The target was thiamine phosphate synthase from Geminicoccus: MSQPDQDQADEGIEDDRLRLIIPLPRDGETAALAPVLAGGRVAALLLPPGVDPTPARLLGQAHGVAVFARDDLQQARALDGLLLTEPERTAEMRAGLPPDKVLGVLCSLDRHEAMEVGEAGADWLLFGRADREPERAIELAAWWTELFVLPCGVTGLIEPSHMATLVSAKIAFALPGPSCWQSADPIRLLSDLDQAVAAADPDAVL

The starting design was a minibinder of 63 residues: MSEEEKDKETKRIAKLIEELSAPTRKDSEKGTEYGMFRAPKGMSLEEFARKHFDDMYEFFKKK

Modelled complex:
Amino acid sequence: MSQPDQDQADEGIEDDRLRLIIPLPRDGETAALAPVLAGGRVAALLLPPGVDPTPARLLGQAHGVAVFARDDLQQARALDGLLLTEPERTAEMRAGLPPDKVLGVLCSLDRHEAMEVGEAGADWLLFGRADREPERAIELAAWWTELFVLPCGVTGLIEPSHMATLVSAKIAFALPGPSCWQSADPIRLLSDLDQAVAAADPDAVL
Amino acid sequence: MSEEEKDKETKRIAKLIEELSAPTRKDSEKGTEYGMFRAPKGMSLEEFARKHFDDMYEFFKKK
């Protein structure tokens, strides 16, 4: 059984571990998320536009989780990075974002656009649409992962049953769409996704 | 595109990738990084370019 510290020390092997990105609700509420973050399988929180970043920043600091602004360069400079949803602006946003801040870019399901986004300076790519089934995005993310160095993720109507495929394809991130906050029990839903990531990790059963 | 045309274009693409990536080429347990591409361990650059010909051709036809 490998230790978490040992896995982190072996950067090349652990680069492929699937992690969640959690969209924050429109009101920016974070208090209930701590149990979801405790397992160490969340890479980042995604702040919706127009929301005070302070609660997210504090929660992220407490758990070692990054915070990204969506499409707001000024906010992203004060956070850990930016998720850009207009891929044609990748080079512009890269130039405006300090080099230590992370740039993720949501791409269409177009292979050529993904390659242009990677060439233009994205740090990671995101495939899919928040309100769509993720299967087409998974296919594109798997394709990307086979050819390219930059990590990628998928977004959409992500369910626990998707996690095994994501892990098998070595896709780096899963970002469930914000409609998860409209479910009857959003925290239970997010916790189920987190547990599914844990179950799908090849080392989880050792 | 004919098999012969694919062979010639594959070699052109592989040579271009090799020339553009030489200063920053990196080997790792996952394979060899040629700029933004990573060829699996044990696969030559030409084999990699041929395996992914349609994507490589699309990427490099404007280069």

The site consisted mainly of two helical stretches of the target and an adjoining loop. There, Met115, Trp143, Leu147, Phe148 and Val149 formed a hydrophobic patch, bordered by charged residues such as Arg111 and Glu119. The binder met this surface with its second helix and a stretch of strands and loops.

Every structure and effect on binding described here was predicted by computer, not measured. Each mutant was compared with the parent sequence, the best design up to that point, and only improvements were carried forward.

With phenylalanine 37 changed to tyrosine, the complex was predicted to hold together about as before. In the binder's third strand, Phe37 had rested against the target's Phe148. Tyr37 kept that contact and also reached Met115. There seemed to be room for the hydroxyl group, but it brought no clear benefit.

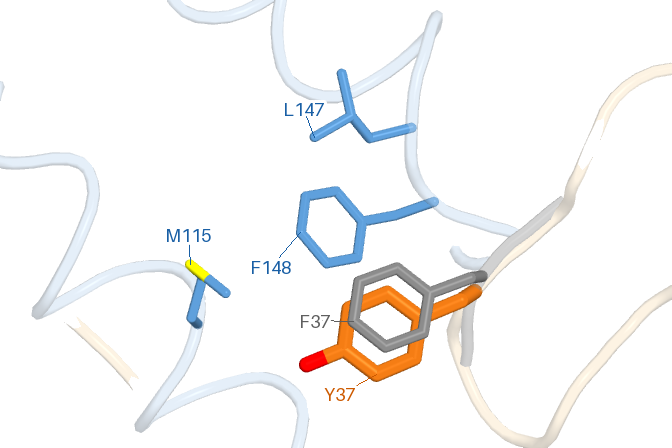
Phenylalanine 37 to tyrosine, with the old side chain in gray, the new one in orange, and the target's Met115, Leu147 and Phe148 in blue. Each close-up shows one of several predicted models, with close polar atoms joined by dashes; the description keeps to bonds found in a majority of the models.

For glycine 35 to tyrosine, predicted affinity stayed near that of the parent sequence. This loop glycine had only grazed the target's Val149, whereas the tyrosine lay against Glu119 and hydrogen-bonded to it. That addition may have been offset by the loss of glycine's flexibility.

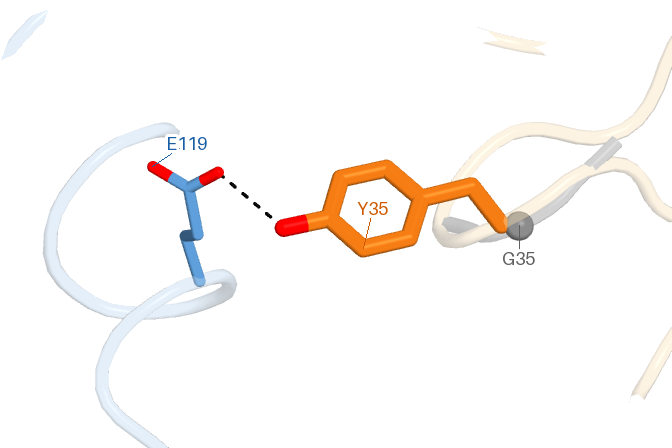
Glycine 35 to tyrosine, with the target's Glu119.

Set against the parent sequence, glutamate 29 to isoleucine was weaker in predicted binding. Glu29 sat in a loop with no lasting hold on the target, and the mutant could not be placed reliably, so contacts did not explain the drop. A branched, hydrophobic side chain may have suited the loop poorly.

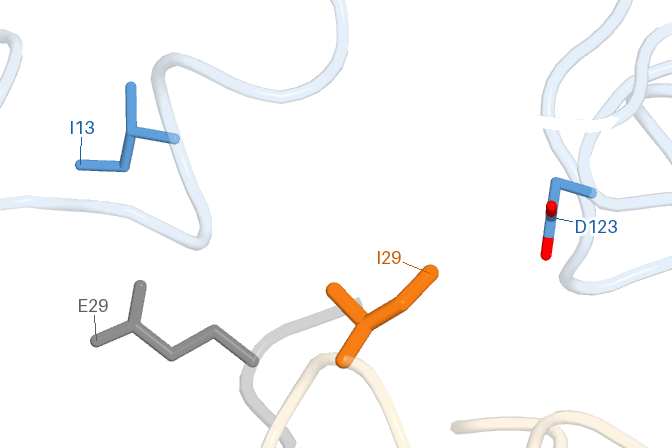
Glutamate 29 to isoleucine, laid onto the parent's pose, with the target's Ile13 and Asp123.

Changing lysine 30 to histidine was predicted to leave the binder about equally potent at binding. Lys30 had reached from its loop to form a salt bridge with the target's Asp16. Histidine made no persistent contact, so that bridge looked dispensable.

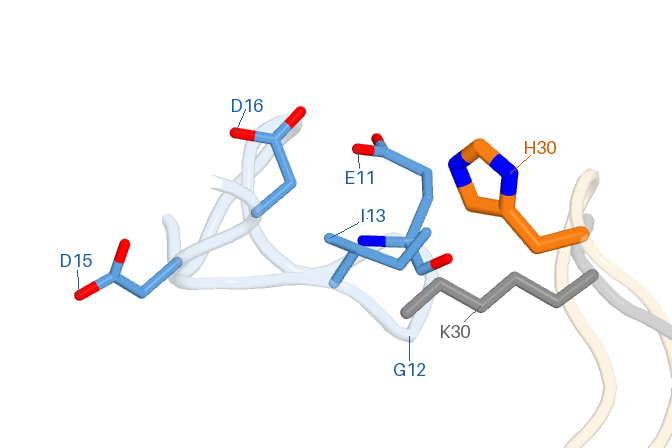
Lysine 30 to histidine, with the target's Glu11, Gly12, Ile13, Asp15 and Asp16.

Owing to the mutation of lysine 30 to threonine, the modelled complex weakened. No dependable pose emerged, and losing the bridge to the target's Asp16 was unlikely to be the whole reason, since histidine had lost it without harm. Threonine branches right next to the backbone, which may have disfavored the shape of the loop.

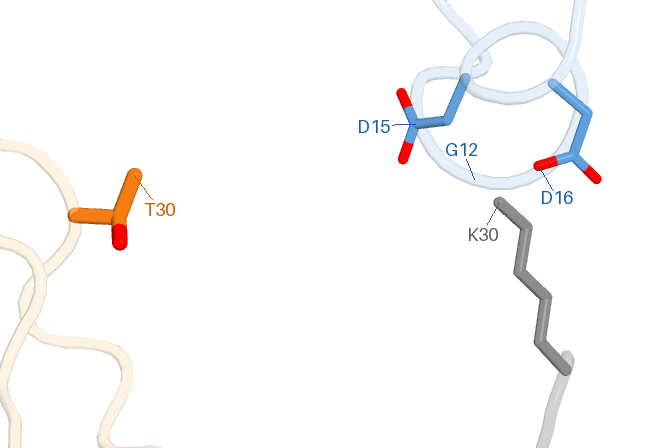
Lysine 30 to threonine, laid onto the parent's pose, with the target's Gly12, Asp15 and Asp16.

For methionine 36 to phenylalanine, predicted affinity was roughly retained. Both loop residues touched the target's Phe148 and made a backbone hydrogen bond with Val149. The ring also reached the target's Gly118, Trp144 and Leu150, which suggested that this spot could accept a bulkier hydrophobic group without rewarding it.

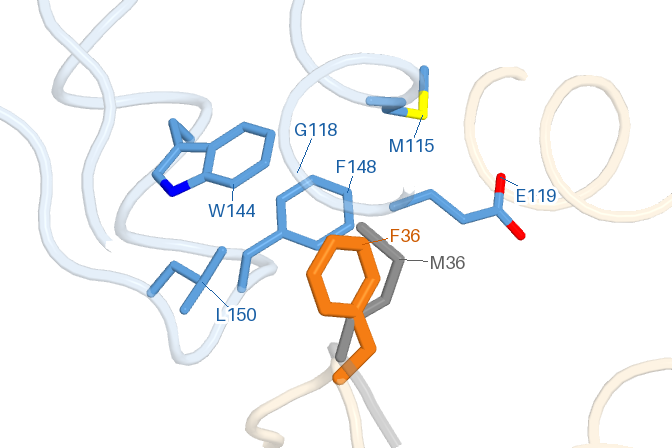
Methionine 36 to phenylalanine, with the target's Met115, Gly118, Glu119, Trp144, Phe148 and Leu150.

Next to the parent sequence, glycine 35 to valine was far weaker in computed binding. Glycine had only brushed the target's Val149, yet with valine the binder's placement became uncertain. Size alone was a poor explanation, because the larger tyrosine had been tolerated. Valine's branching may have restricted the loop's backbone angles.

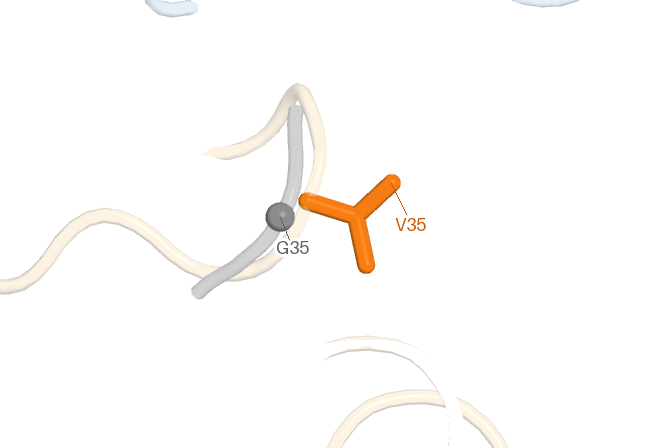
Glycine 35 to valine, with no target residue near enough to be drawn.

Changing serine 28 to threonine was predicted to make the binder more potent at binding, and this mutant became the new parent sequence. Neither residue made lasting contact with the target, but the binder's Lys30 now nestled against the target's Asp16. Position 28 lay in the first strand, and threonine generally favors strands, so it may have steadied the binder's own fold.

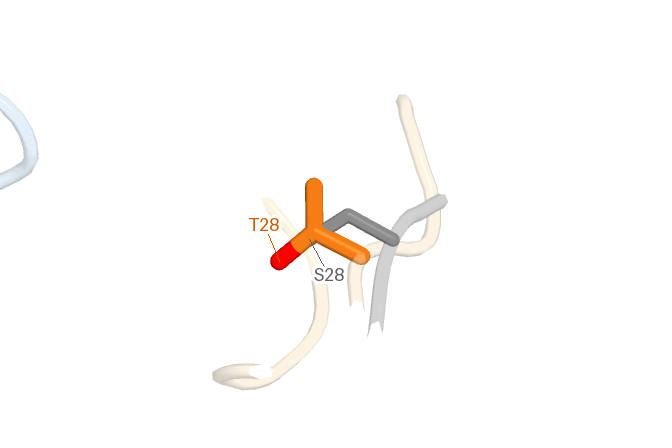
Serine 28 to threonine, with no target residue within drawing range.

With glutamate 29 changed to aspartate, the modelled complex stayed about as stable as its Thr28 parent. The shorter side chain gave up a faint contact with the target's Ile13, and the binder's Lys30 no longer leaned on the target's Asp16. Taken with the isoleucine result, this suggested that the loop preferred a polar residue here.

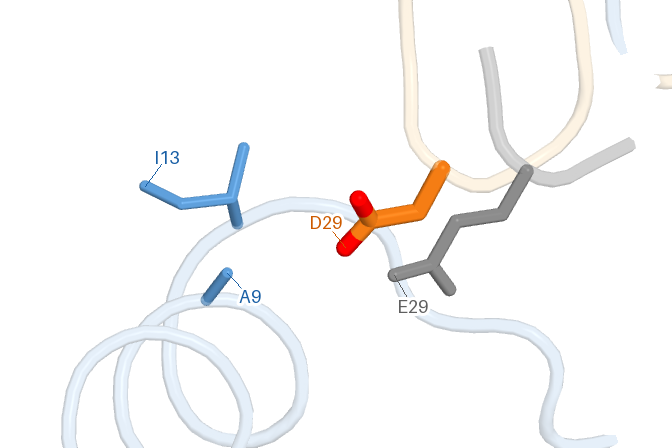
Glutamate 29 to aspartate, with the target's Ala9 and Ile13.

For arginine 38 to tryptophan, computed affinity remained close to the parent's. This third-strand position kept its backbone hydrogen bond to the target's Leu147 and its contact with Val149, and the new ring also touched Phe148. Elsewhere, the binder's Lys51 gained a salt bridge to the target's Glu146, while its Lys30 lost some packing. A backbone bond can survive a change of side chain, which may explain the tolerance.

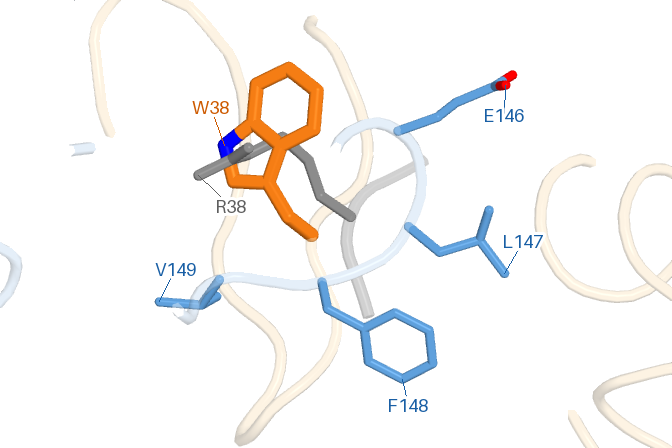
Arginine 38 to tryptophan, with the target's Glu146, Leu147, Phe148 and Val149.

Compared with the parent sequence, lysine 62 to arginine was about equivalent in predicted binding. Near the binder's C-terminus, Lys62 had rested on the target's His112 and hydrogen-bonded to it. Arginine did the same and added a salt bridge to the target's Glu116, though the binder's Lys30 again lost its packing. A charge pair near a mobile chain end may have been worth little.

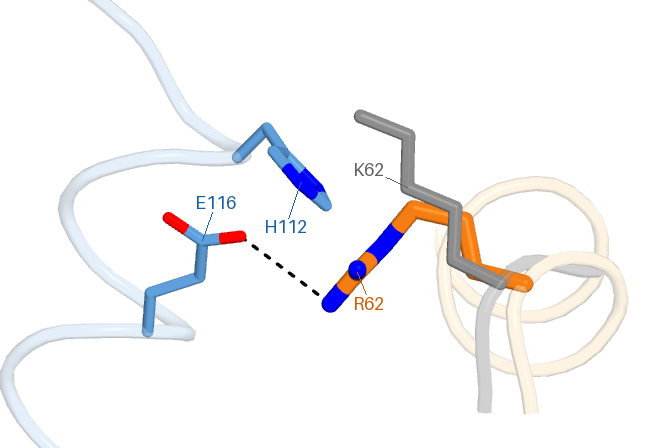
Lysine 62 to arginine, with the target's His112 and Glu116.

Owing to the mutation of phenylalanine 48 to tryptophan, the modelled complex strengthened, and Trp48 joined Thr28 in the parent sequence. From the binder's second helix, both rings pressed on the target's Leu147. The larger ring may have covered that hydrophobic side chain more fully, and a new salt bridge between the binder's Lys51 and the target's Glu146 may also have contributed.

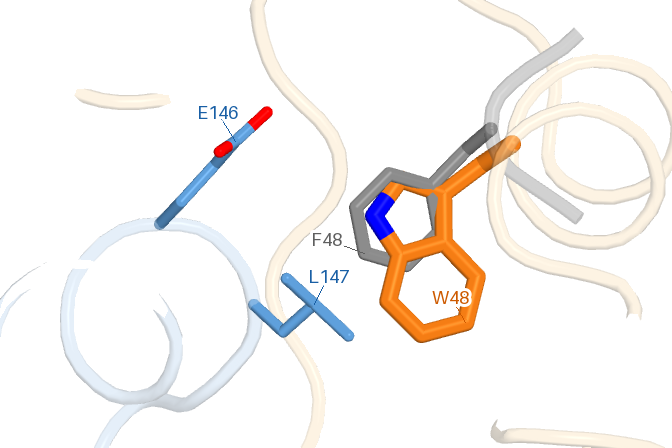
Phenylalanine 48 to tryptophan, with the target's Glu146 and Leu147.

For leucine 20 to arginine, predicted affinity improved over the parent sequence, and Arg20 was carried forward with Thr28 and Trp48. Neither side chain at this first-helix position touched the target consistently, so contacts did not explain the gain. One possibility was a longer-range attraction between the added positive charge and the site's acidic residues.

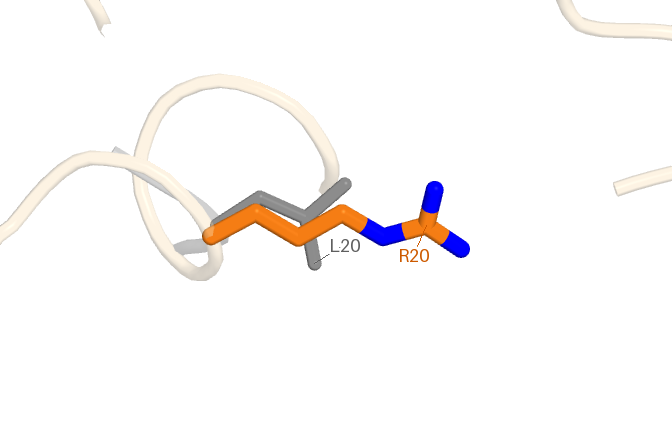
Leucine 20 to arginine, with no target residue close enough to be shown.

Against this parent, phenylalanine 59 to leucine was far weaker in predicted binding. From the second helix, Phe59 had spanned the target's Met115, Glu116 and Glu119. Leucine kept Met115 and touched Trp143 but left both glutamates. The binder's Lys63 lost its salt bridges to those same glutamates, and its Arg38 lost a hydrogen bond to the backbone of the target's Phe148. Some new contacts appeared elsewhere, suggesting that without the broad ring the binder settled into a less favorable position.

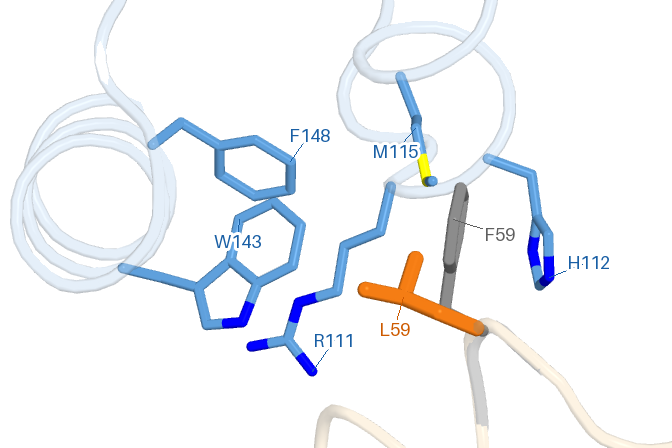
Phenylalanine 59 to leucine, with the parent laid onto the mutant's pose beside the target's Arg111, His112, Met115, Trp143 and Phe148.

Changing glutamate 33 to leucine was predicted to make the binder less potent at binding. Both residues lay against the target's Val149 from the second strand, but the mutant lost the hydrogen bond from the binder's Arg38 to the backbone of the target's Phe148. Leucine looked like a natural partner for valine, yet the glutamate may have been helping to orient that arginine.

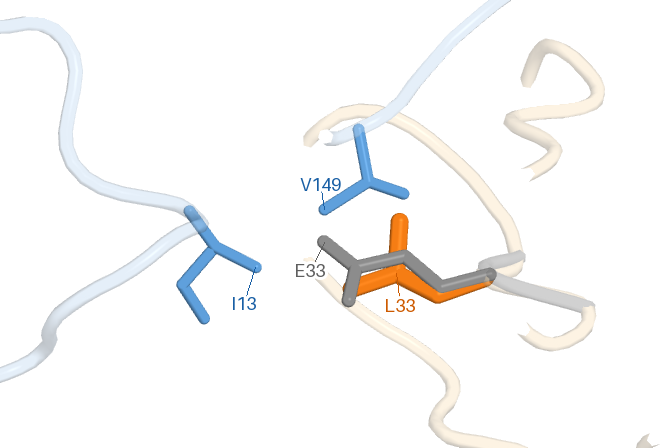
Glutamate 33 to leucine, with the parent laid onto the mutant's pose beside the target's Ile13 and Val149.

With glycine 35 changed to phenylalanine, the modelled complex weakened greatly. Glycine's light touch on the target's Val149 gave way to a ring resting on Glu119, and the binder's Arg20 gained a salt bridge to that glutamate. Unlike tyrosine, phenylalanine had no hydroxyl to offer the acid, so it may have cost the loop its flexibility without compensation. Tyrosine had been tried in an earlier parent, however, so the comparison was imperfect.

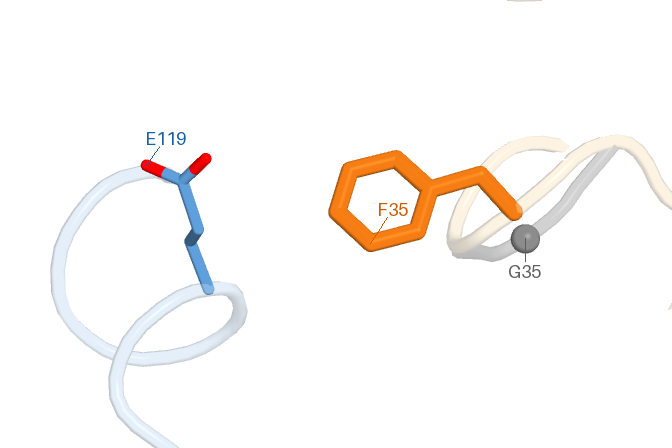
Glycine 35 to phenylalanine, with the parent laid onto the mutant's pose beside the target's Glu119.

For methionine 36 to valine, predicted affinity fell far below that of the parent sequence. In this parent, Met36 stretched across the target's Met115, Gly118, Glu119 and Phe148. Valine kept only Phe148 and the backbone bond to Val149, and the binder's Arg38, Phe59 and Lys63 also lost contacts. Since phenylalanine had been tolerated here, valine was probably too short to fill the space.

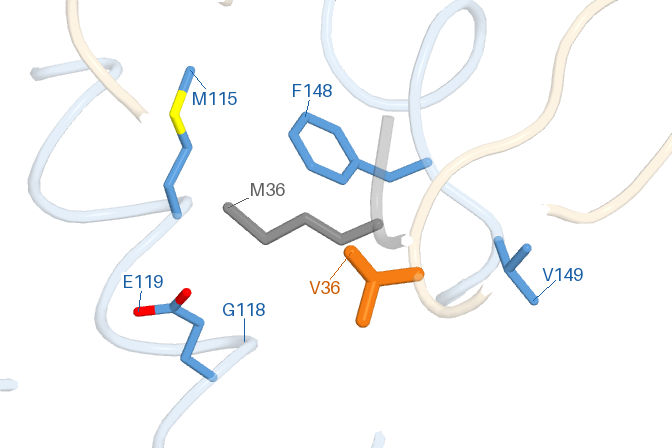
Methionine 36 to valine, with the target's Met115, Gly118, Glu119, Phe148 and Val149.

The best design combined serine 28 to threonine, phenylalanine 48 to tryptophan and leucine 20 to arginine. It was predicted to bind far better than the start, with a confidently modelled interface.

Its sequence was: MSEEEKDKETKRIAKLIEERSAPTRKDTEKGTEYGMFRAPKGMSLEEWARKHFDDMYEFFKKK

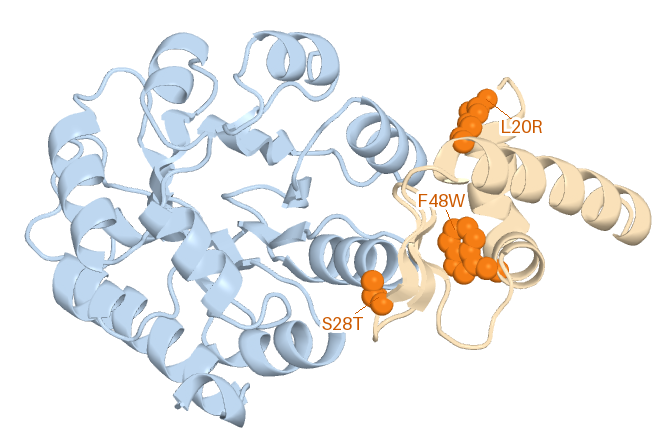
The final complex, with the target in pale blue, the binder in pale orange, and the side chains that differ from the start as orange spheres.

Overall, the predictions favored a binder that covered the target's hydrophobic patch with large side chains. That meant an aromatic ring at binder position 59 over the target's Met115, methionine or phenylalanine at 36 and an aromatic at 37 against Phe148, and tryptophan at 48 on Leu147. Backbone hydrogen bonds from binder positions 36 and 38 held the target's Val149 and Leu147. Around the patch, the binder's Asp55 paired with the target's Arg111 and its Lys63 with the target's Glu116 and Glu119, although neither binder residue was varied.

Away from the main contacts, the predictions favored threonine at binder position 28, arginine at 20 and an acidic residue at 29, along with keeping Glu33 and Gly35. They disfavored smaller side chains at 36 and 59, leucine at 33, phenylalanine at 35, and residues that branch next to the backbone at loop positions 29, 30 and 35. Extra contacts alone were often not enough to improve predicted binding.